Nanobody design against a PRC-barrel domain protein

The target is a PRC-barrel domain containing protein from Euryarchaeota, possibly one domain of it. Its site spans strands, loops and helical segments, mixing nonpolar side chains with charged ones.

Target sequence: MKTSDIIGKKVFDINANEVGKVSYIDFDLMDGVVNSIGISIGLMKKKIEIKPEDIKTVGDTIILNISKDEIL

Starting nanobody: QVQLVESGGGLVQPGGSLRLSCVASGFTSSIYVMNWFRQAPGKEREFVAGVFVLIDETYYADSVKGRFTVSRDDAKNTVYLQMNSLKPEDTGVYYCKRHDYSRRESLWGQGTQVTVSS

Structure prediction before any mutation:
Amino acid sequence: MKTSDIIGKKVFDINANEVGKVSYIDFDLMDGVVNSIGISIGLMKKKIEIKPEDIKTVGDTIILNISKDEIL
Amino acid sequence: QVQLVESGGGLVQPGGSLRLSCVASGFTSSIYVMNWFRQAPGKEREFVAGVFVLIDETYYADSVKGRFTVSRDDAKNTVYLQMNSLKPEDTGVYYCKRHDYSRRESLWGQGTQVTVSS
């Protein structure tokens, strides 16, 4: 991972259930803000988005402040 | 009180370099983006570069990619903009901006003038 450590990190919800892996970050160049973070689920190209505020911690993995059910 | 203070602007010839600093004080949040914007006379303020600090992910406007680099010194609460290969088109007032996701607020610094002229 050349430009970011975060792409491909596993994402877990507040209850330690796996949600998916970070796929992209939607950065708005007009306002200079992150609008959302894209999470790929499973082996298919299904993707969901979380908000920066939903992140609790970032380490080897990402832990969210919300449950997987709230994302679906 | 919270504040952002930019410094390091000045007059430089085309092809030269400058390093801007943005010193932040009074902030407590760990989830934020720190940005550089610029505004030339008669033009709208435009994004230059930024960093999403939680994950250390950087972003650049196309016009500055390969020439400008954002970096941080967390011990000094400072974000830098290293500007190389400066062009007259880079002339403007450079602002740092912090967007805090915990409070959903943005704060702007007062700006530092950069002038690229022969």

All structures here are computed, and so is every verdict on binding; nothing is measured. Numbering is sequential along each chain, not by an antibody scheme. Residues are the nanobody's unless assigned to the target. Each variant is built on and compared with the template, the best design so far.

What follows from Leu54→Tyr + Tyr59→Leu + Tyr101→Asp? In CDR2, Leu54 touches target Ile55 and Val58, and Tyr59 touches target Phe27. In CDR3, Tyr101 lies against target Val34, Pro52 and Glu53 and hydrogen-bonds to that valine's backbone. Computed binding goes down sharply, and no reliable complex emerges. A charge replacing a ring on this largely nonpolar patch is one plausible cause.

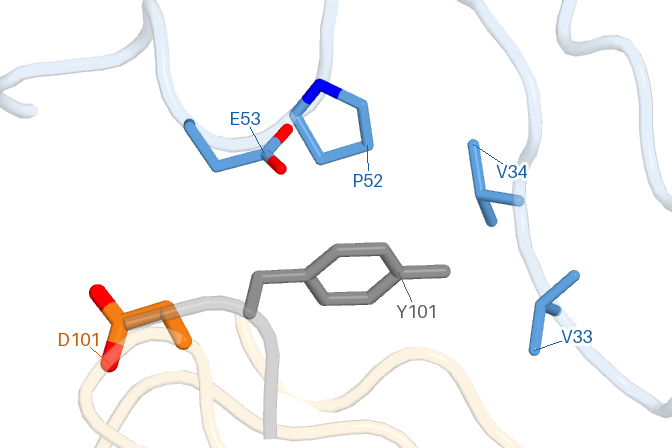
Tyr101→Asp overlaid on the template's pose near target Val33, Val34, Pro52 and Glu53, with the old side chain gray, the new orange and target residues blue. Only one of the repeated predictions is pictured each time, with dashes for its possible hydrogen bonds; some don't hold up in repeat predictions, and the text doesn't count them.

How does Val33→Leu + Phe52→Lys + Tyr101→Pro fare? Val33 in CDR1 meets target Phe27, while Phe52 in CDR2 and Tyr101 both meet target Val34. The combination is expected to hurt badly, and its placement is uncertain. Removing two aromatic rings from the same valine probably costs too much packing.

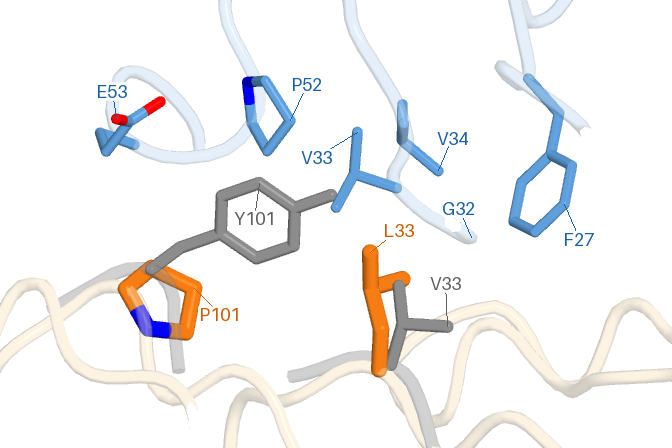
Tyr101→Pro and Val33→Leu overlaid on the template's pose near target Phe27, Val34 and Pro52.

What about Val33→Ala + Ser102→Arg, where Val33 contacts target Phe27 and Ser102 in CDR3 has no lasting partner? Computed binding goes up, and this becomes the template. Ala33 only grazes target Gly32, but Arg102 hydrogen-bonds to the backbone of target Glu53. The longer side chain's reach may explain the gain, though neither change is tested alone.

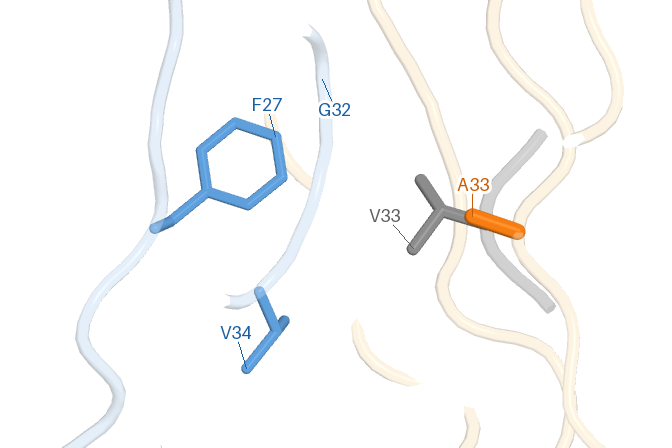
Val33→Ala beside target Phe27, Gly32 and Val34.

In CDR3, Lys97 hydrogen-bonds to the backbone of target Asp31, and Arg102 to that of target Glu53. What does Lys97→Val + Arg102→Asn do? Computed binding goes far down, with no dependable pose. Losing two long, positive side chains near acidic target residues could be responsible.

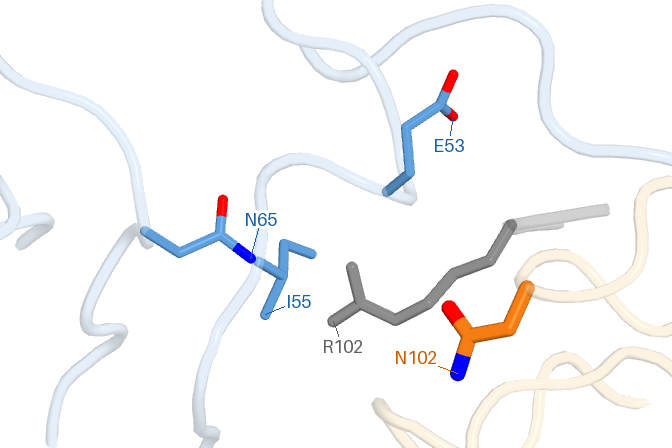
Arg102→Asn overlaid on the template's pose near target Glu53, Ile55 and Asn65.

Ile31 in CDR1 brushes target Pro52 and Ile55, Ile55 in CDR2 rests on target Ile6, and Arg102 bonds to target Glu53. What comes of Ile31→Trp + Ile55→Tyr + Arg102→Pro? It is expected to hurt greatly, and the nanobody cannot be placed with confidence. The large rings may crowd the interface, while proline cannot donate a hydrogen bond.

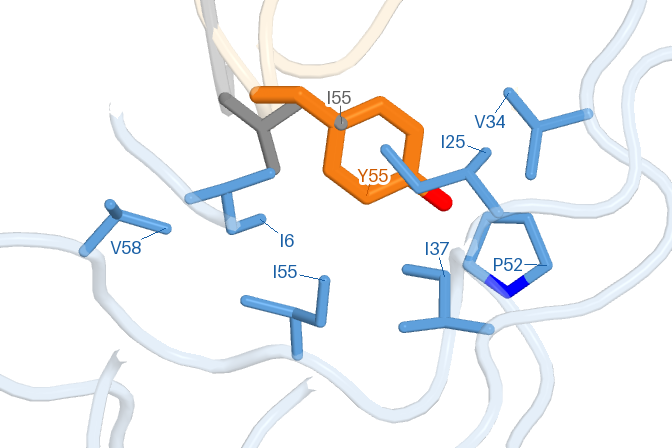
Ile55→Tyr overlaid on the template's pose near target Ile6, Ile25, Ile55 and Val58.

Ala33 grazes target Gly32, while Glu57 in CDR2 lies on target Ser4, Ile6 and Ile25 and bonds to the backbone of target Asp5 and Ile6. How does Ala33→Gln + Glu57→Leu compare? It is expected to help and becomes the template. Gln33 lightly touches target Phe27, Gly32 and Val34, and Leu57 settles against target Lys2, Thr3 and Ile25. Nonpolar packing here may outweigh the lost hydrogen bonds.

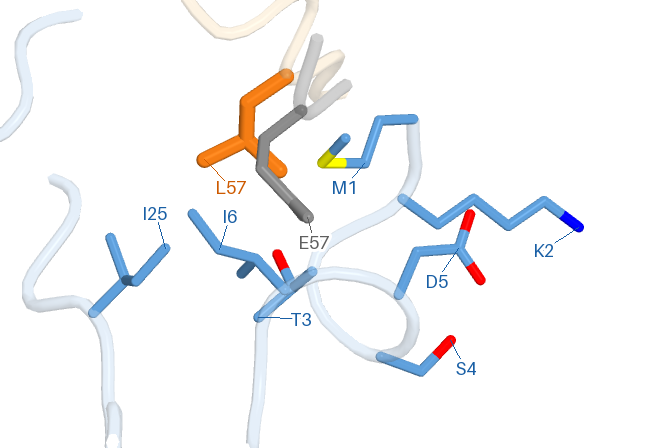
Glu57→Leu beside target Lys2, Thr3, Asp5, Ile6 and Ile25.

What is the effect of Tyr59→Val + Arg104→Tyr, given that Tyr59 touches target Phe27 and Arg104 in CDR3 forms a salt bridge with target Glu53? Computed binding holds roughly steady, so the template stays. Val59 still reaches target Phe27, and Tyr104 both touches and hydrogen-bonds to target Glu53. Each replacement apparently does a comparable job.

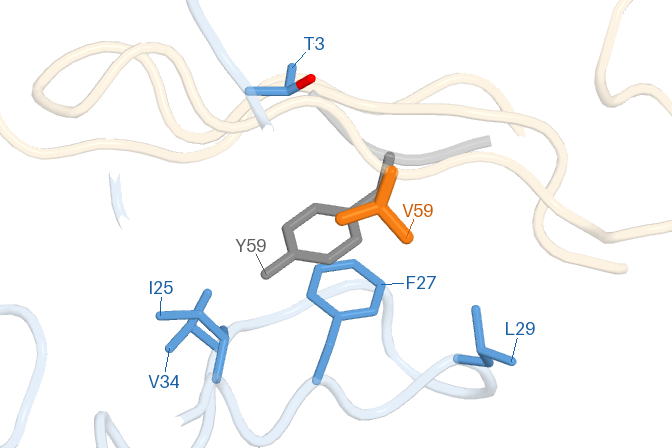
Tyr59→Val beside target Ile25, Phe27 and Val34.

Gln33 lightly meets target Phe27, Gly32 and Val34; Ile55 contacts target Ile55 and Val58; Tyr101 covers target Val33, Val34 and Pro52. Where does Gln33→Glu + Ile55→Leu + Tyr101→Phe lead? Computed binding goes down steeply. Glu33 bonds to the backbone of target Val33 and Val34, and Leu55 touches target Ile6 and Val58. Phe101 loses the bond to target Val34, suggesting that the tyrosine hydroxyl matters, though burying glutamate's charge could also be costly.

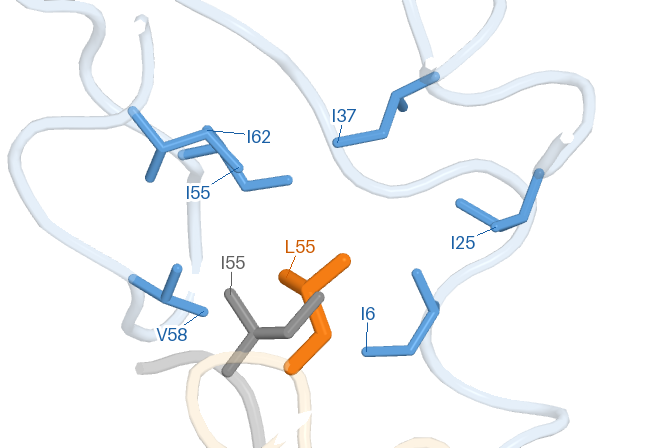
Ile55→Leu beside target Ile6, Ile55 and Val58.

What happens with Ile31→Val + Leu54→Ile + Ile55→Met? Ile31 now touches target Glu53, Leu54 touches target Ile55, and Ile55 touches target Ile55 and Val58. Computed binding goes up substantially, making this the template. Val31 meets target Pro52, Ile54 spans target Ile55 and Val58, and Met55 reaches target Ile6. Phe52 and Leu57 also gain contacts, although Lys97 loses its bond to target Asp31. Together the changes probably improve the nonpolar fit.

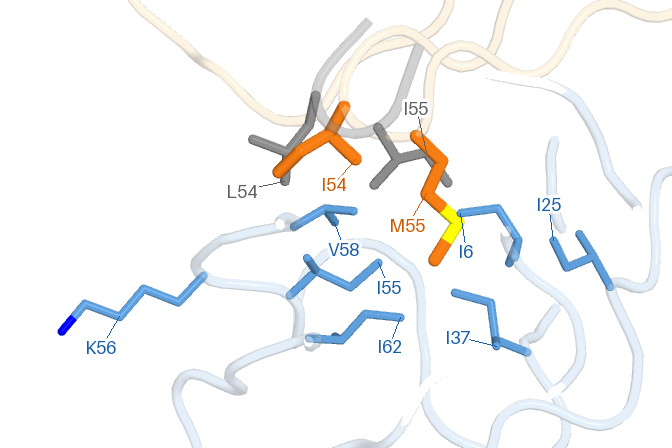
Ile55→Met and Leu54→Ile beside target Ile6, Ile55 and Val58.

With Val31 against target Pro52 and Tyr59 against target Phe27, what does Val31→Ala + Tyr59→Asp bring? It is expected to hurt considerably. Ala31 scarcely reaches its partner, and Asp59 sets a charge against the target's aromatic ring. Thinner packing and the cost of stripping water from aspartate may both contribute.

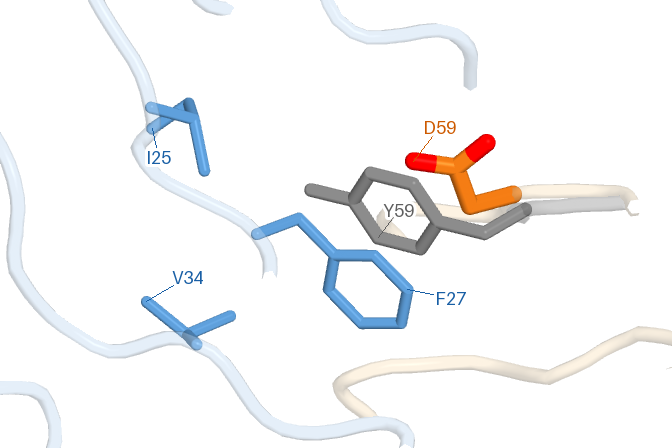
Tyr59→Asp beside target Ile25, Phe27 and Val34.

Ile54 contacts target Ile55 and Val58, and Leu57 contacts target Thr3, Ile6 and Ile25. How does Ile54→Leu + Leu57→Glu, restoring two starting residues, turn out? Computed binding goes down. Leu54 keeps both partners, while Glu57 touches the two target isoleucines without its earlier hydrogen bonds. An uncompensated charge seems the likelier cause, though leucine's shape may contribute.

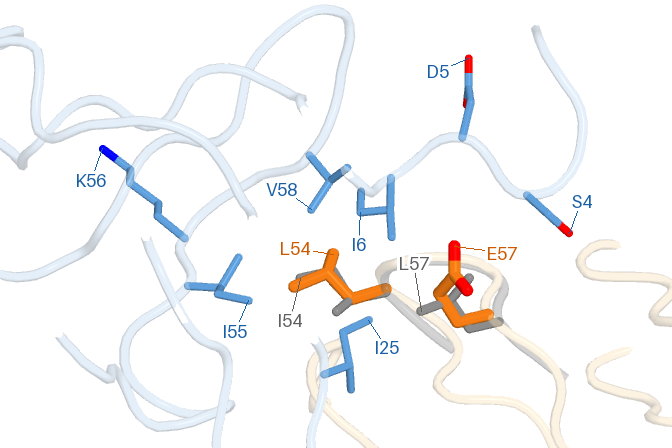
Leu57→Glu and Ile54→Leu beside target Ile6, Ile25, Ile55 and Val58.

What results from Tyr59→Gly + Tyr101→Phe + Arg104→Lys? Tyr59 rests on target Phe27, Tyr101 bonds to target Val34, and Arg104 now just brushes target Glu53. Computed binding goes down markedly. Lys104 gains a salt bridge to that glutamate, but Gly59 makes no stable contact, and Phe101 keeps the ring's packing without the hydrogen bond. Those losses probably outweigh the added bridge.

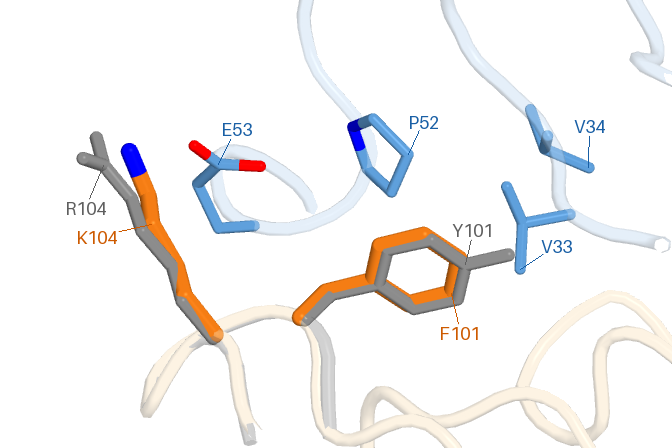
Tyr101→Phe and Arg104→Lys beside target Val33, Val34, Pro52 and Glu53.

Ile54 lies on target Ile55 and Val58, and Tyr101 on target Val33, Val34, Pro52 and Glu53. What of Ile54→Leu + Tyr101→Glu? The pair is expected to hurt severely and yields no trustworthy pose. Leu54 has appeared in a variant with a smaller loss, so suspicion falls on Glu101, a negative charge where nonpolar residues and a target glutamate await.

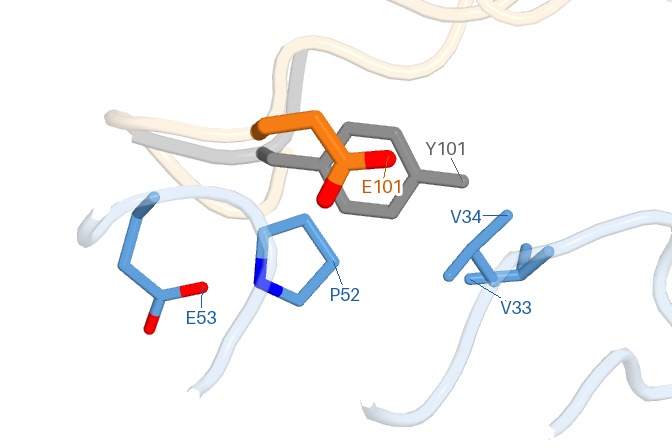
Tyr101→Glu overlaid on the template's pose near target Val33, Val34, Pro52 and Glu53.

Asn35 in CDR1 touches target Gly32 and hydrogen-bonds to its backbone, while Tyr59 meets target Phe27. What does Asn35→Met + Tyr59→Val do? Computed binding goes down heavily. Met35 touches target Gly32 and Val33 but makes no hydrogen bond. Val59 retains its contact and was tolerated in an earlier template, so losing the asparagine is the likelier explanation.

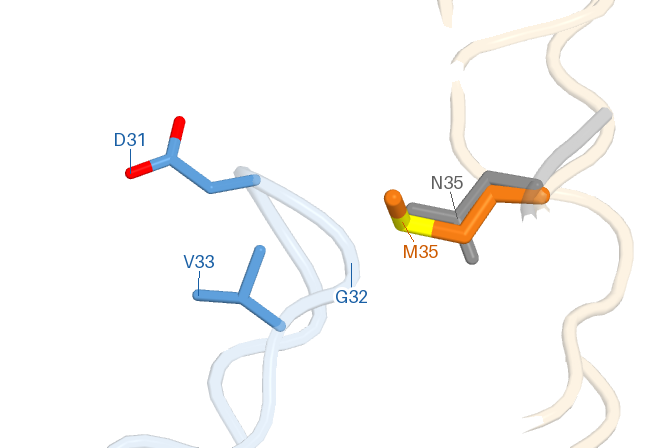
Asn35→Met beside target Asp31, Gly32 and Val33.

And Phe52→Gly + Tyr59→Val, where Phe52 spans target Val34, Pro52 and Ile55 and Tyr59 touches target Phe27? This is expected to hurt a great deal. Val59 again keeps its partner, but Gly52 has none, and Val31 and Ile54 also lose contacts. Removing the phenylalanine probably hollows out the nonpolar center of the interface.

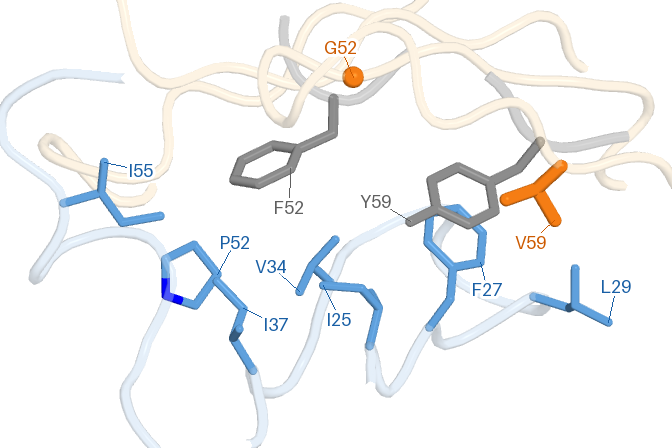
Tyr59→Val and Phe52→Gly beside target Phe27, Val34, Pro52 and Ile55.

Asn35 bonds to target Gly32, Ile54 contacts target Ile55 and Val58, and Tyr59 contacts target Phe27. How does Asn35→Gln + Ile54→Glu + Tyr59→Phe fare? Computed binding goes a long way down. Gln35 bonds to the backbone of target Asp31 and Gly32, and Phe59 touches target Ile25, Phe27 and Val34, but Glu54 only skims target Ile55, Lys56 and Val58. The lost packing at position 54 is the most apparent cost.

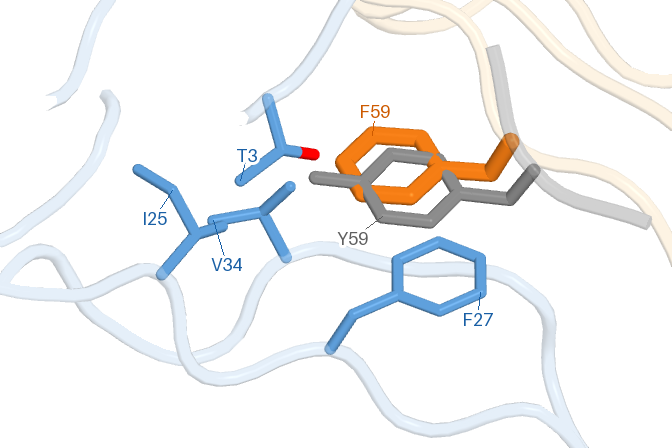
Tyr59→Phe beside target Ile25, Phe27 and Val34.

What comes of Ile54→Leu + Tyr101→Asn + Arg102→Pro? Ile54 meets target Ile55 and Val58, Tyr101 covers the patch around target Val34, and Arg102 now touches target Glu53 and bonds to the backbone of target Ile55. Computed binding goes down sharply. Leu54 keeps only target Ile55, Asn101 only target Pro52, and Pro102 only target Glu53. Reduced packing and lost backbone bonds probably add up.

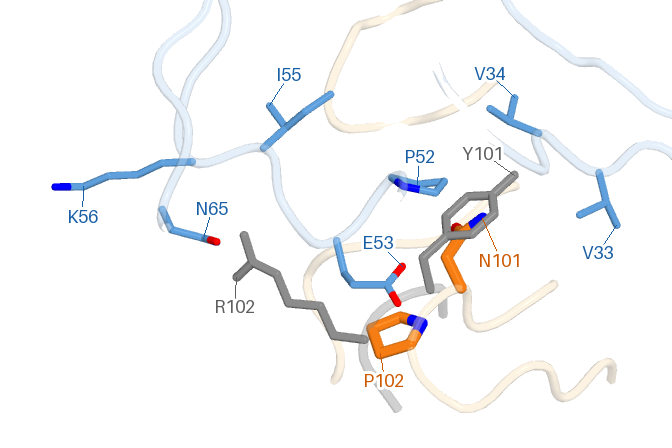
Tyr101→Asn and Arg102→Pro beside target Val34, Pro52, Glu53 and Ile55.

The best design is the template carrying Ile31→Val + Val33→Gln + Leu54→Ile + Ile55→Met + Glu57→Leu + Ser102→Arg relative to the start. Its computed binding is far stronger than the starting nanobody's, and its interface is predicted with confidence.

Final nanobody: QVQLVESGGGLVQPGGSLRLSCVASGFTSSVYQMNWFRQAPGKEREFVAGVFVIMDLTYYADSVKGRFTVSRDDAKNTVYLQMNSLKPEDTGVYYCKRHDYRRRESLWGQGTQVTVSS

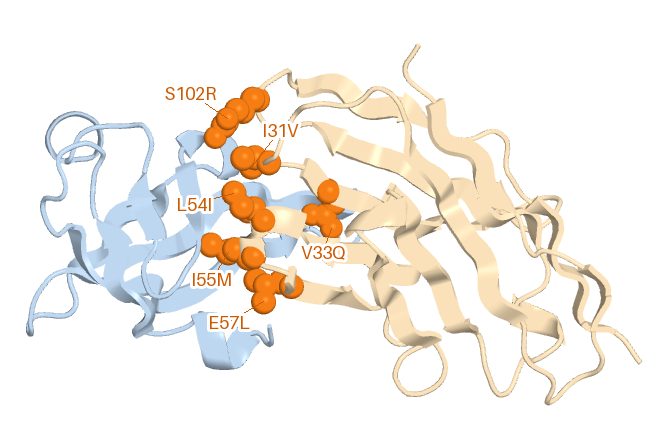
The final complex, with the target pale blue, the nanobody pale orange and side chains that differ from the start as orange spheres.

The predictions favor broad nonpolar coverage of this target. Aromatic Phe52 covers target Val34, Pro52 and Ile55, with Val31 also on the proline. Aliphatic Ile54, Met55 and Leu57 together cover target Ile6, Ile25, Ile55 and Val58. Target Phe27 takes framework Phe47 and Tyr59, where valine can be tolerated.

They also favor polar groups that reach the target's backbone: Asn35 to target Gly32, Arg102 to target Ile55, and Tyr101, which combines ring packing with a bond to target Val34. Every variant replacing that tyrosine is predicted to bind much more weakly, even with phenylalanine.

They disfavor acidic side chains at nanobody positions 54, 57, 59 and 101, glycine at 52 or 59, and methionine at 35. Because every variant combines changes, these preferences for single positions remain inferences.